# Designing a minibinder against a Saprospirales restriction enzyme R protein domain

The surface this binder covers combines strand, loop and helical segments, with hydrophobic side chains lying among polar and positively charged ones. It belongs to a type I restriction enzyme R protein N-terminal domain-containing protein from Saprospirales, and the sequence may represent just one domain.

Target: MEINIDLLRYKDQLRVKRQADKRLIFDRIRKKWLVLQPEEMVRQLILEYLLQERGYNSNRISMERGLKVNTLDRRFDLLVYDKEVKPYLLIECKAPQVKISQAVFEQVSWYNSSLQVPYLMVTNGRENYCCWMDYEAKSYRFLDAVPDPG

Starting 91-residue minibinder: MIKLLLKIYDEFQEFAEEAKREYKKSGNDGYLSLLIDVKEILIEIKIFKQIIKEERKKNPKKFKEKYKEFLEELKELLKEFKEEMKEKAKQ

Here is the predicted structure of the unmutated complex.
């Protein structure tokens, strides 16, 4: 059910600096320095895991763009596309203190209804869950590993 | 009432097809990155379309304002993408 990933193993891959009493972290997908928040650290660690350990292509990963319209708050933290440039793996990241519960999965599933990704992942940096989504059966199955690149 | 949204969706879709053709022709990963960015916008439009009936029913005035803002944001993004495409063609 849970996937054991030692995400702190990738800490050395993160670019962190201090500016005006704030800590910043570099997002290499968006090529921007972001304020280092606990949730952002989880996002960047998951990204490095995908790139360094799982062989994912950085050019097929989308990180939050952020539209301003309230009714369209972000639906995902990371969205990975397959080789045909179709949505493949949606990842939702939470801060480490946030418990991953059934309610979290239901919320992410609702947002995912329009994307129809085959794989969905939720992580708080300590706990990692990945599901295969069966839209015909309206069900899902937990996986013992993050899927290979599509 | 969603005519304008569908029209701009088509414009983004046409742009996505152009970016895909340029990527196939040149192998330049910059076009792939642009294609991914546009596909994200297409997803946002599809999500908005799914909730349009319910949100309009809940608060018609507030929804009308959000719809207008969303359309304006989309128009600006499309302009930015077209400019980025032109810049990559110079490379």
């Amino acid at each position: 059910m849970e996937i054991n990933i030692d995400l702190l193993r990738y800490k050395d891959q993160l670019r962190v600096k201090r500016q005006a009493d704030k800590r910043l972290i570099f997002d290499r997908i968006r090529k921007k320095w972001l304020v280092l928040q606990p949730e952002e650290m989880v996002r960047q660690l998951i990204l490095e895991y995908l790139l360094q350990e799982r062989g994912y292509n950085s050019n097929r990963i989308s990180m939050e763009r952020g539209l301003k319209v309230n009714t369209l708050d972000r639906r995902f933290d990371l969205l990975v596309y397959d080789k045909e440039v179709k949505p493949y793996l949606l990842i939702e990241c939470k801060a480490p203190q946030v418990k991953i519960s059934q309610a979290v999965f239901e919320q992410v599933s609702w947002y995912n209804s329009s994307l129809q990704v085959p794989y969905l992942m939720v992580t708080n940096g300590r706990e990692n869950y990945c599901c295969w989504m069966d839209y015909e059966a309206k069900s899902y199955r937990f996986l013992d590993a993050v899927p290979d690149p599509g | 009432m969603i005519k304008l949204l569908l029209k701009i969706y088509d414009e983004f879709q046409e742009f996505a097809e152009e970016a895909k053709r340029e990527y196939k022709k040149s192998g330049n990963d910059g076009y792939l990155s642009l294609l991914i960015d546009v596909k994200e916008i297409l997803i946002e439009i599809k999500i908005f379309k799914q909730i349009i009936k319910e949100e309009r029913k809940k608060n018609p005035k507030k929804f009308k304002e959000k719809y207008k803002e969303f359309l304006e944001e989309l128009k600006e993004l499309l302009k930015e993408f077209k400019e980025e495409m032109k810049e990559k063609a110079k490379q």

The binder's second helix runs across target Asn59, Ser62, Arg65, Tyr81 and Val85, while its third meets the stretch from target Leu67 to Thr71. All structures and outcomes here come from computational predictions assessed at the interface, not from measurements. Each trial makes replacements in the binder and is compared with the working design, meaning the best one so far.

## Leu32Ser and Ile36Asn

The Leu32Ser and Ile36Asn variant is predicted to be a far worse binder than the working design. Originally, Leu32 rests against target Asn59, and Ile36 against target Ser62 and Tyr81. The variant has no reliable docked arrangement, so its contacts can't be read. Losing hydrophobic surface at neighbouring helical turns is a plausible cause, but neither replacement can be blamed individually. Both are dropped.

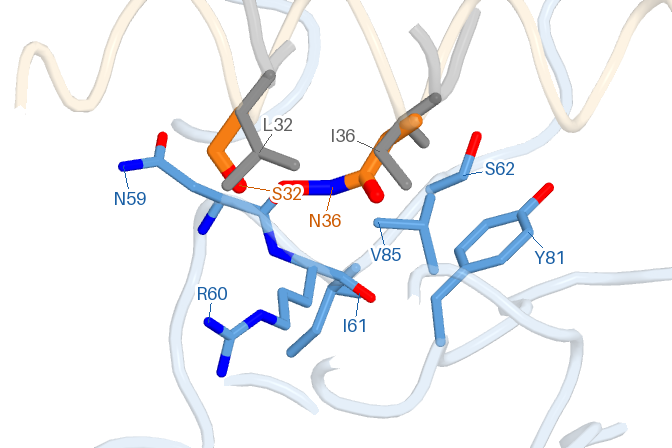
Leu32Ser and Ile36Asn near target Asn59, Ser62 and Tyr81, with old side chains gray, new ones orange and target residues blue. Here and below, any dashes link polar atoms that lie close in one sampled model; the text counts only contacts that most of the models share.

## Leu35Val

Carrying Leu35Val, the binder is expected to attach less firmly. Leu35 makes a hydrophobic contact with target Val85, and with valine the complex can't be placed with confidence. Valine is shorter and less favorable in a helix, so either reach or helix stability could be responsible. Leu35 stays.

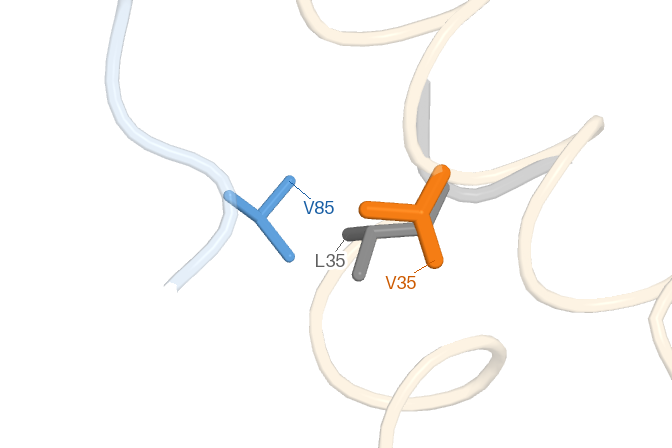
Leu35Val beside target Val85.

## Asp29Glu

If Asp29Glu is made, the binder should bind about equally well in the prediction. Aspartate both touches and hydrogen-bonds to target Asn59; the longer glutamate keeps only the hydrogen bond. Elsewhere, binder Glu40 loses its salt bridge to target Arg65. Either acid seems adequate at position 29, and aspartate remains.

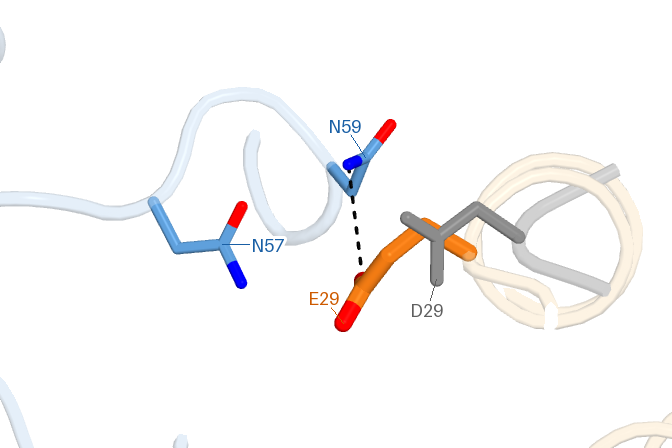
Asp29Glu near target Asn57 and Asn59.

## Glu73Arg

Grafting Glu73Arg onto the working design leaves its predicted grip essentially unchanged. Glu73 lies against target Leu67 and Lys68 and hydrogen-bonds to the latter's backbone, whereas arginine only grazes target Lys68 and Val69. Binder Glu40 also loses its hydrogen bond to the backbone of target Arg65. These losses apparently matter little, and the replacement is not kept.

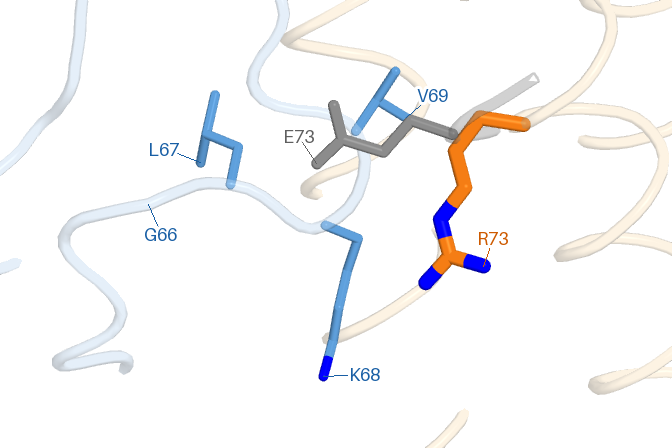
Glu73Arg alongside target Leu67, Lys68 and Val69.

## Ile36Val

The predicted effect of Ile36Val on affinity is beneficial. Valine retains isoleucine's contacts with target Ser62 and Tyr81 and adds target Arg60. Binder Leu32 now reaches that arginine too, and binder Ser33 meets target Asn59. Removing one carbon may let the helix settle closer while keeping the contact hydrophobic. Val36 joins the working design.

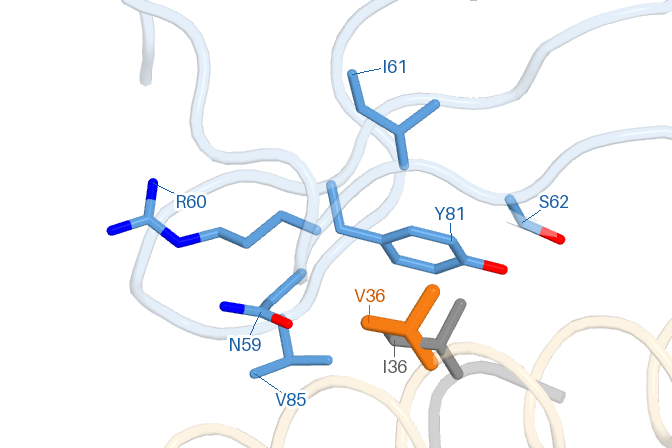
Ile36Val among target Arg60, Ser62 and Tyr81.

## Ile41Ser

Think of Ile41Ser as neutral for predicted binding. Isoleucine only brushes target Arg65 and Leu67, and serine makes no consistent contact. Binder Glu69 also loses touch with target Val69. Position 41 looks peripheral, which would explain the tolerance. Ile41 remains.

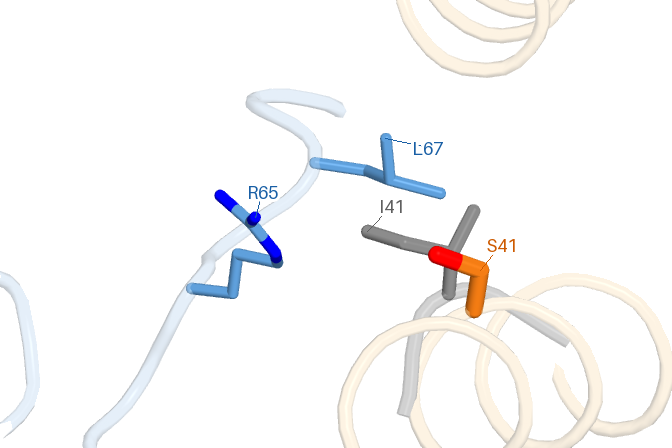
Ile41Ser near target Arg65 and Leu67.

## Ile47Phe and Lys66Leu

The variant with Ile47Phe and Lys66Leu is a better predicted binder than the working design. Position 47 moves from target Leu72 to target Arg75 and Leu115, where an aromatic ring offers a broad face to both side chains. Position 66 trades target Thr71 for target Lys68, Val69 and Leu72, a largely hydrophobic patch well suited to leucine.

Around them, binder Phe48 shifts from target Thr71 to Val69, binder Glu55 gains target Leu72, and binder Glu69 leaves target Val69. Better hydrophobic burial is a reasonable explanation, though the credit can't be divided. Both replacements are carried forward.

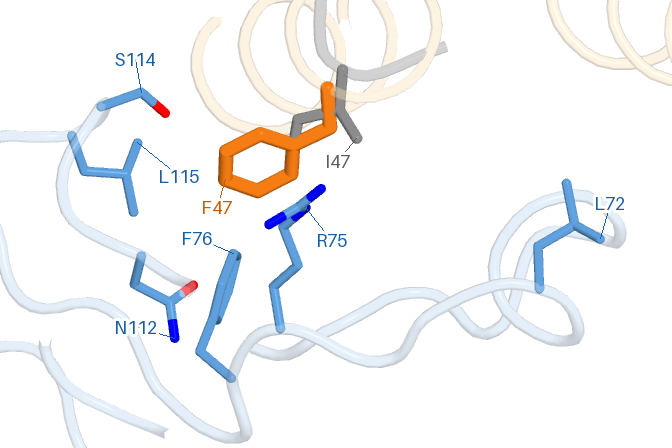
Ile47Phe with target Leu72, Arg75, Phe76 and Leu115.

## Leu32Met and Phe47Gln

With Leu32Met and Phe47Gln, the binder is predicted to attach much less firmly. Methionine keeps leucine's contacts with target Asn59 and Arg60 and adds target Val85. Glutamine gives up the ring's contacts with target Arg75 and Leu115, touching target Leu72 instead. Binder Phe48 and Glu55 lose target Val69 and Leu72 respectively, and a new hydrogen bond from binder Glu73 to the target Val69 backbone evidently doesn't compensate.

The contacts make losing the ring the likelier cause, but neither replacement is tested alone. Both are discarded.

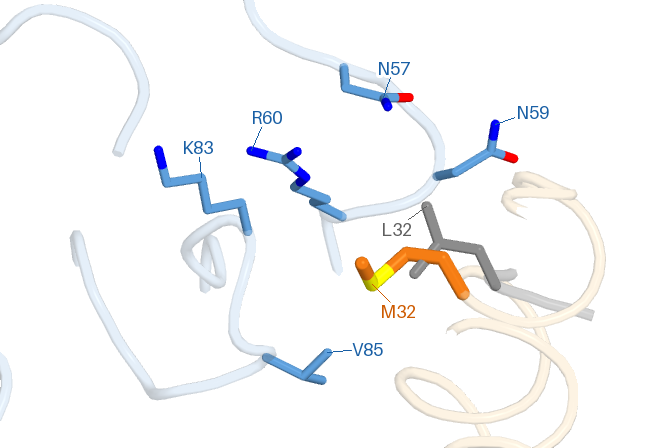
Leu32Met near target Asn59, Arg60 and Val85.

## Ser33Gly and Asn59Asp

If the binder takes Ser33Gly and Asn59Asp, its predicted binding is about the same. Serine and glycine at position 33 each make only glancing contact with target Asn59. The binder's own position 59, in a loop, has no lasting target contact with either side chain. Binder Asp29 gains a hydrogen bond to target Asn57 without apparent benefit, and neither replacement is retained.

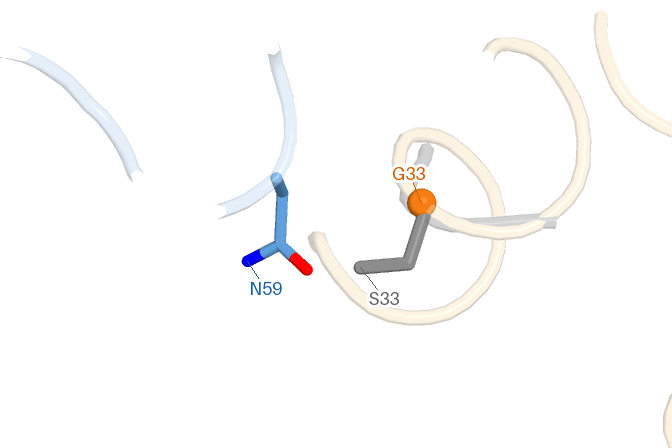
Ser33Gly beside target Asn59.

## Glu40Ser

Grafting Glu40Ser onto the working design improves its modelled grip. By now, Glu40 simply leans against target Ser62 and Phe76, without its original hydrogen bonds or salt bridge. Serine hydrogen-bonds to target Ser62 and Tyr81, and the backbone at position 40 also bonds to that tyrosine.

A small hydroxyl side chain probably suits this spot because it satisfies nearby polar groups without the cost of burying an unpaired charge. Ser40 enters the working design.

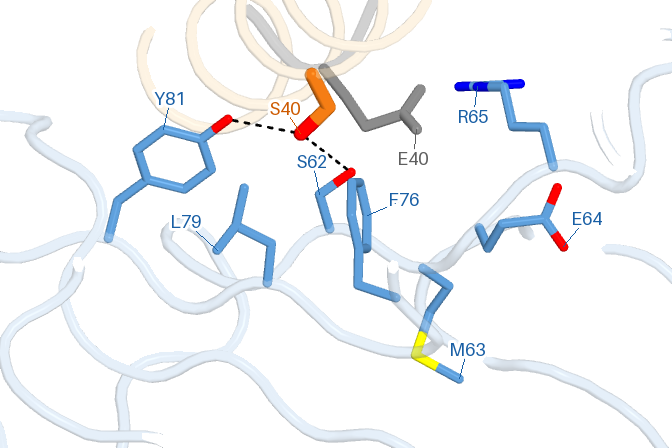
Glu40Ser among target Ser62, Phe76 and Tyr81.

## Glu44Arg

Glu44Arg has no appreciable predicted effect on affinity. Glutamate touches target Leu67 and hydrogen-bonds to target Asn70. Arginine keeps Leu67, gives up Asn70, and reaches target Arg75 and Phe76, bonding to the Phe76 backbone. Binder Asp37 and Ile43 also gain contacts with target Ser62 and Phe76 respectively. Bringing two arginines together may offset those gains. Glu44 stays.

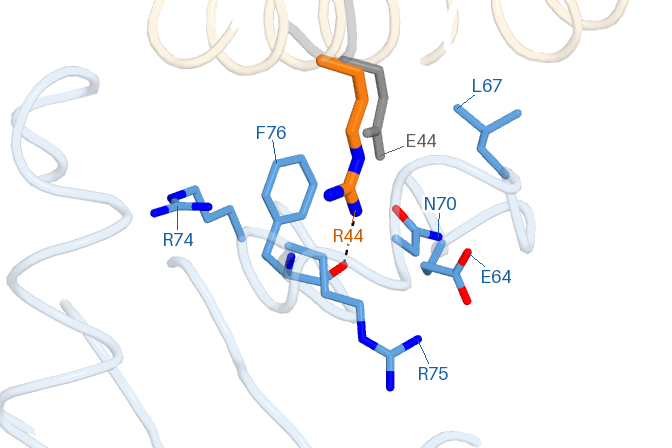
Glu44Arg near target Leu67, Asn70, Arg75 and Phe76.

## Asp29Glu on the updated design

Think of Asp29Glu in this setting as neutral for predicted binding, just as before. Aspartate now only touches target Asn59, while glutamate hydrogen-bonds to target Asn57 and Asn59; binder Glu55 loses target Leu72. Hydrogen bonds near an interface edge compete with water, which may explain the lack of gain. Asp29 is kept.

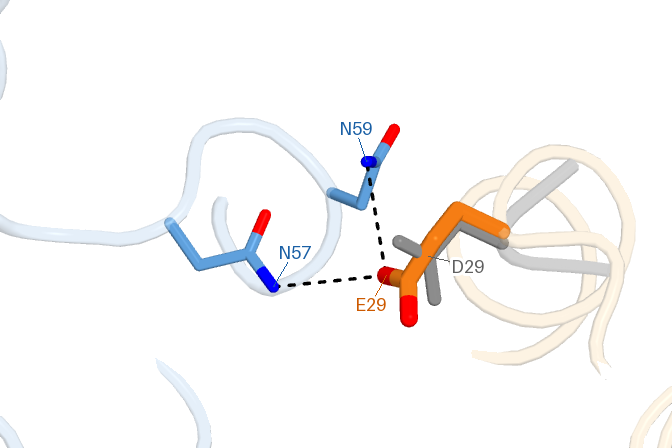
Asp29Glu with target Asn57 and Asn59.

## Leu77Asp

The Leu77Asp variant is predicted to bind worse than the working design. Leucine lies against target Arg65, and aspartate forms a salt bridge with it instead, while binder Leu66 loses target Lys68. Arginine has a hydrocarbon stem as well as a charged tip, and covering that stem may be worth more than pairing the charge. Aspartate could also weaken the third helix. Leu77 stays.

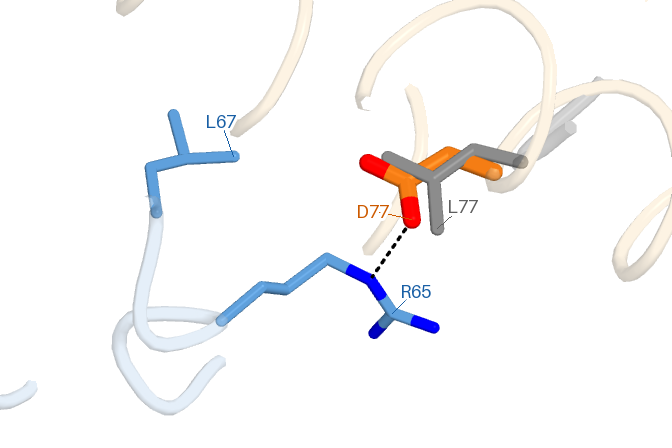
Leu77Asp near target Arg65 and Leu67.

## Leu32Lys

Carrying Leu32Lys, the binder is expected to attach far less firmly. Leucine nestles against target Asn59 and Arg60. Lysine keeps the first contact but puts a positive charge close to the arginine, so repulsion probably contributes. Farther away, binder Glu55 and Leu66 both lose target Leu72, and Leu66 also loses target Lys68, suggesting a wider disturbance. The replacement is rejected.

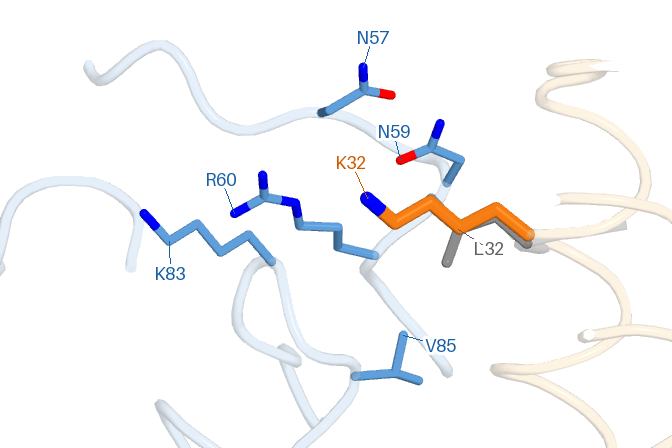
Leu32Lys near target Asn59 and Arg60.

## Ser40Thr

If Ser40Thr is made, the modelled binder does about equally well. Threonine preserves serine's hydrogen bonds to target Ser62 and Tyr81, including the backbone one, and adds packing against target Ser62 and Phe76. Binder Glu44 gains contact with target Glu64 and a hydrogen bond to the target Arg65 backbone. The tie supports the idea that a compact hydroxyl side chain is what counts. Ser40 remains.

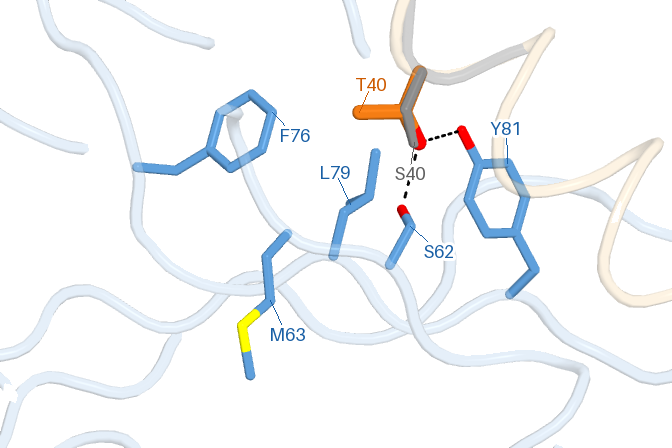
Ser40Thr among target Ser62, Phe76 and Tyr81.

## Leu66Tyr

Grafting Leu66Tyr onto the working design leaves its computed grip about unchanged. Leucine touches target Lys68, Val69 and Leu72, while tyrosine holds only Leu72. That shared contact may be sufficient, or position 66 may contribute little. Leu66 is retained.

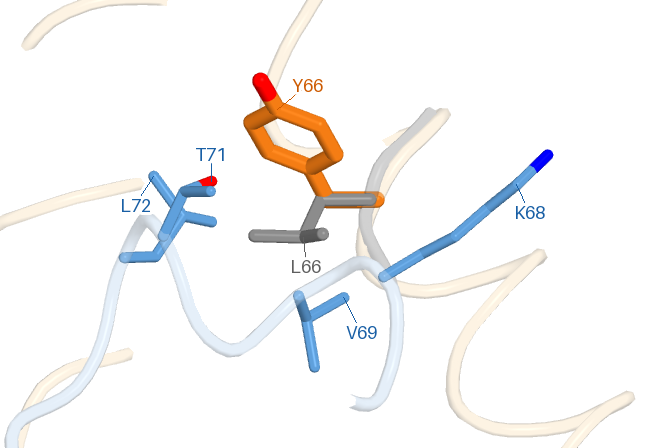
Leu66Tyr beside target Lys68, Val69 and Leu72.

## The resulting design

The best design overall carries Ile36Val, Glu40Ser, Ile47Phe and Lys66Leu. It is predicted to bind far better than the starting design, with a confidently modelled interface.

Final sequence: MIKLLLKIYDEFQEFAEEAKREYKKSGNDGYLSLLVDVKSILIEIKFFKQIIKEERKKNPKKFKELYKEFLEELKELLKEFKEEMKEKAKQ

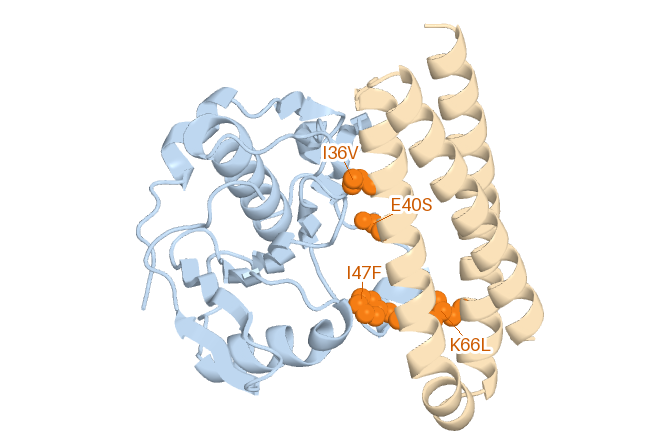
The whole final complex, with the target pale blue, the binder pale orange and side chains that differ from the start shown as orange spheres.

## What this target wants from a binder

The predictions favor an interface carried mainly by the second helix. They prefer leucine at binder position 32 against target Asn59 and Arg60, leucine at 35 against target Val85, and the compact valine at 36 against target Arg60, Ser62 and Tyr81. At position 40, they favor serine or threonine, hydrogen-bonding to target Ser62 and Tyr81.

Farther along, they favor phenylalanine at binder position 47 against target Arg75, Phe76 and Leu115, with leucine or tyrosine at 66 near target Leu72, although the evidence for an advantage at these positions comes from paired replacements. Binder position 77 does better with leucine against target Arg65 than with an aspartate salt bridge.

Binder positions 29, 33, 41, 44, 59 and 73 tolerate the replacements tried, and extra hydrogen bonds there bring no predicted gain. The predictions argue against a positive charge at 32, shortening 35 to valine, a long acid at 40 and aspartate at 77. More tentatively, they also disfavor polar side chains at 36 and 47.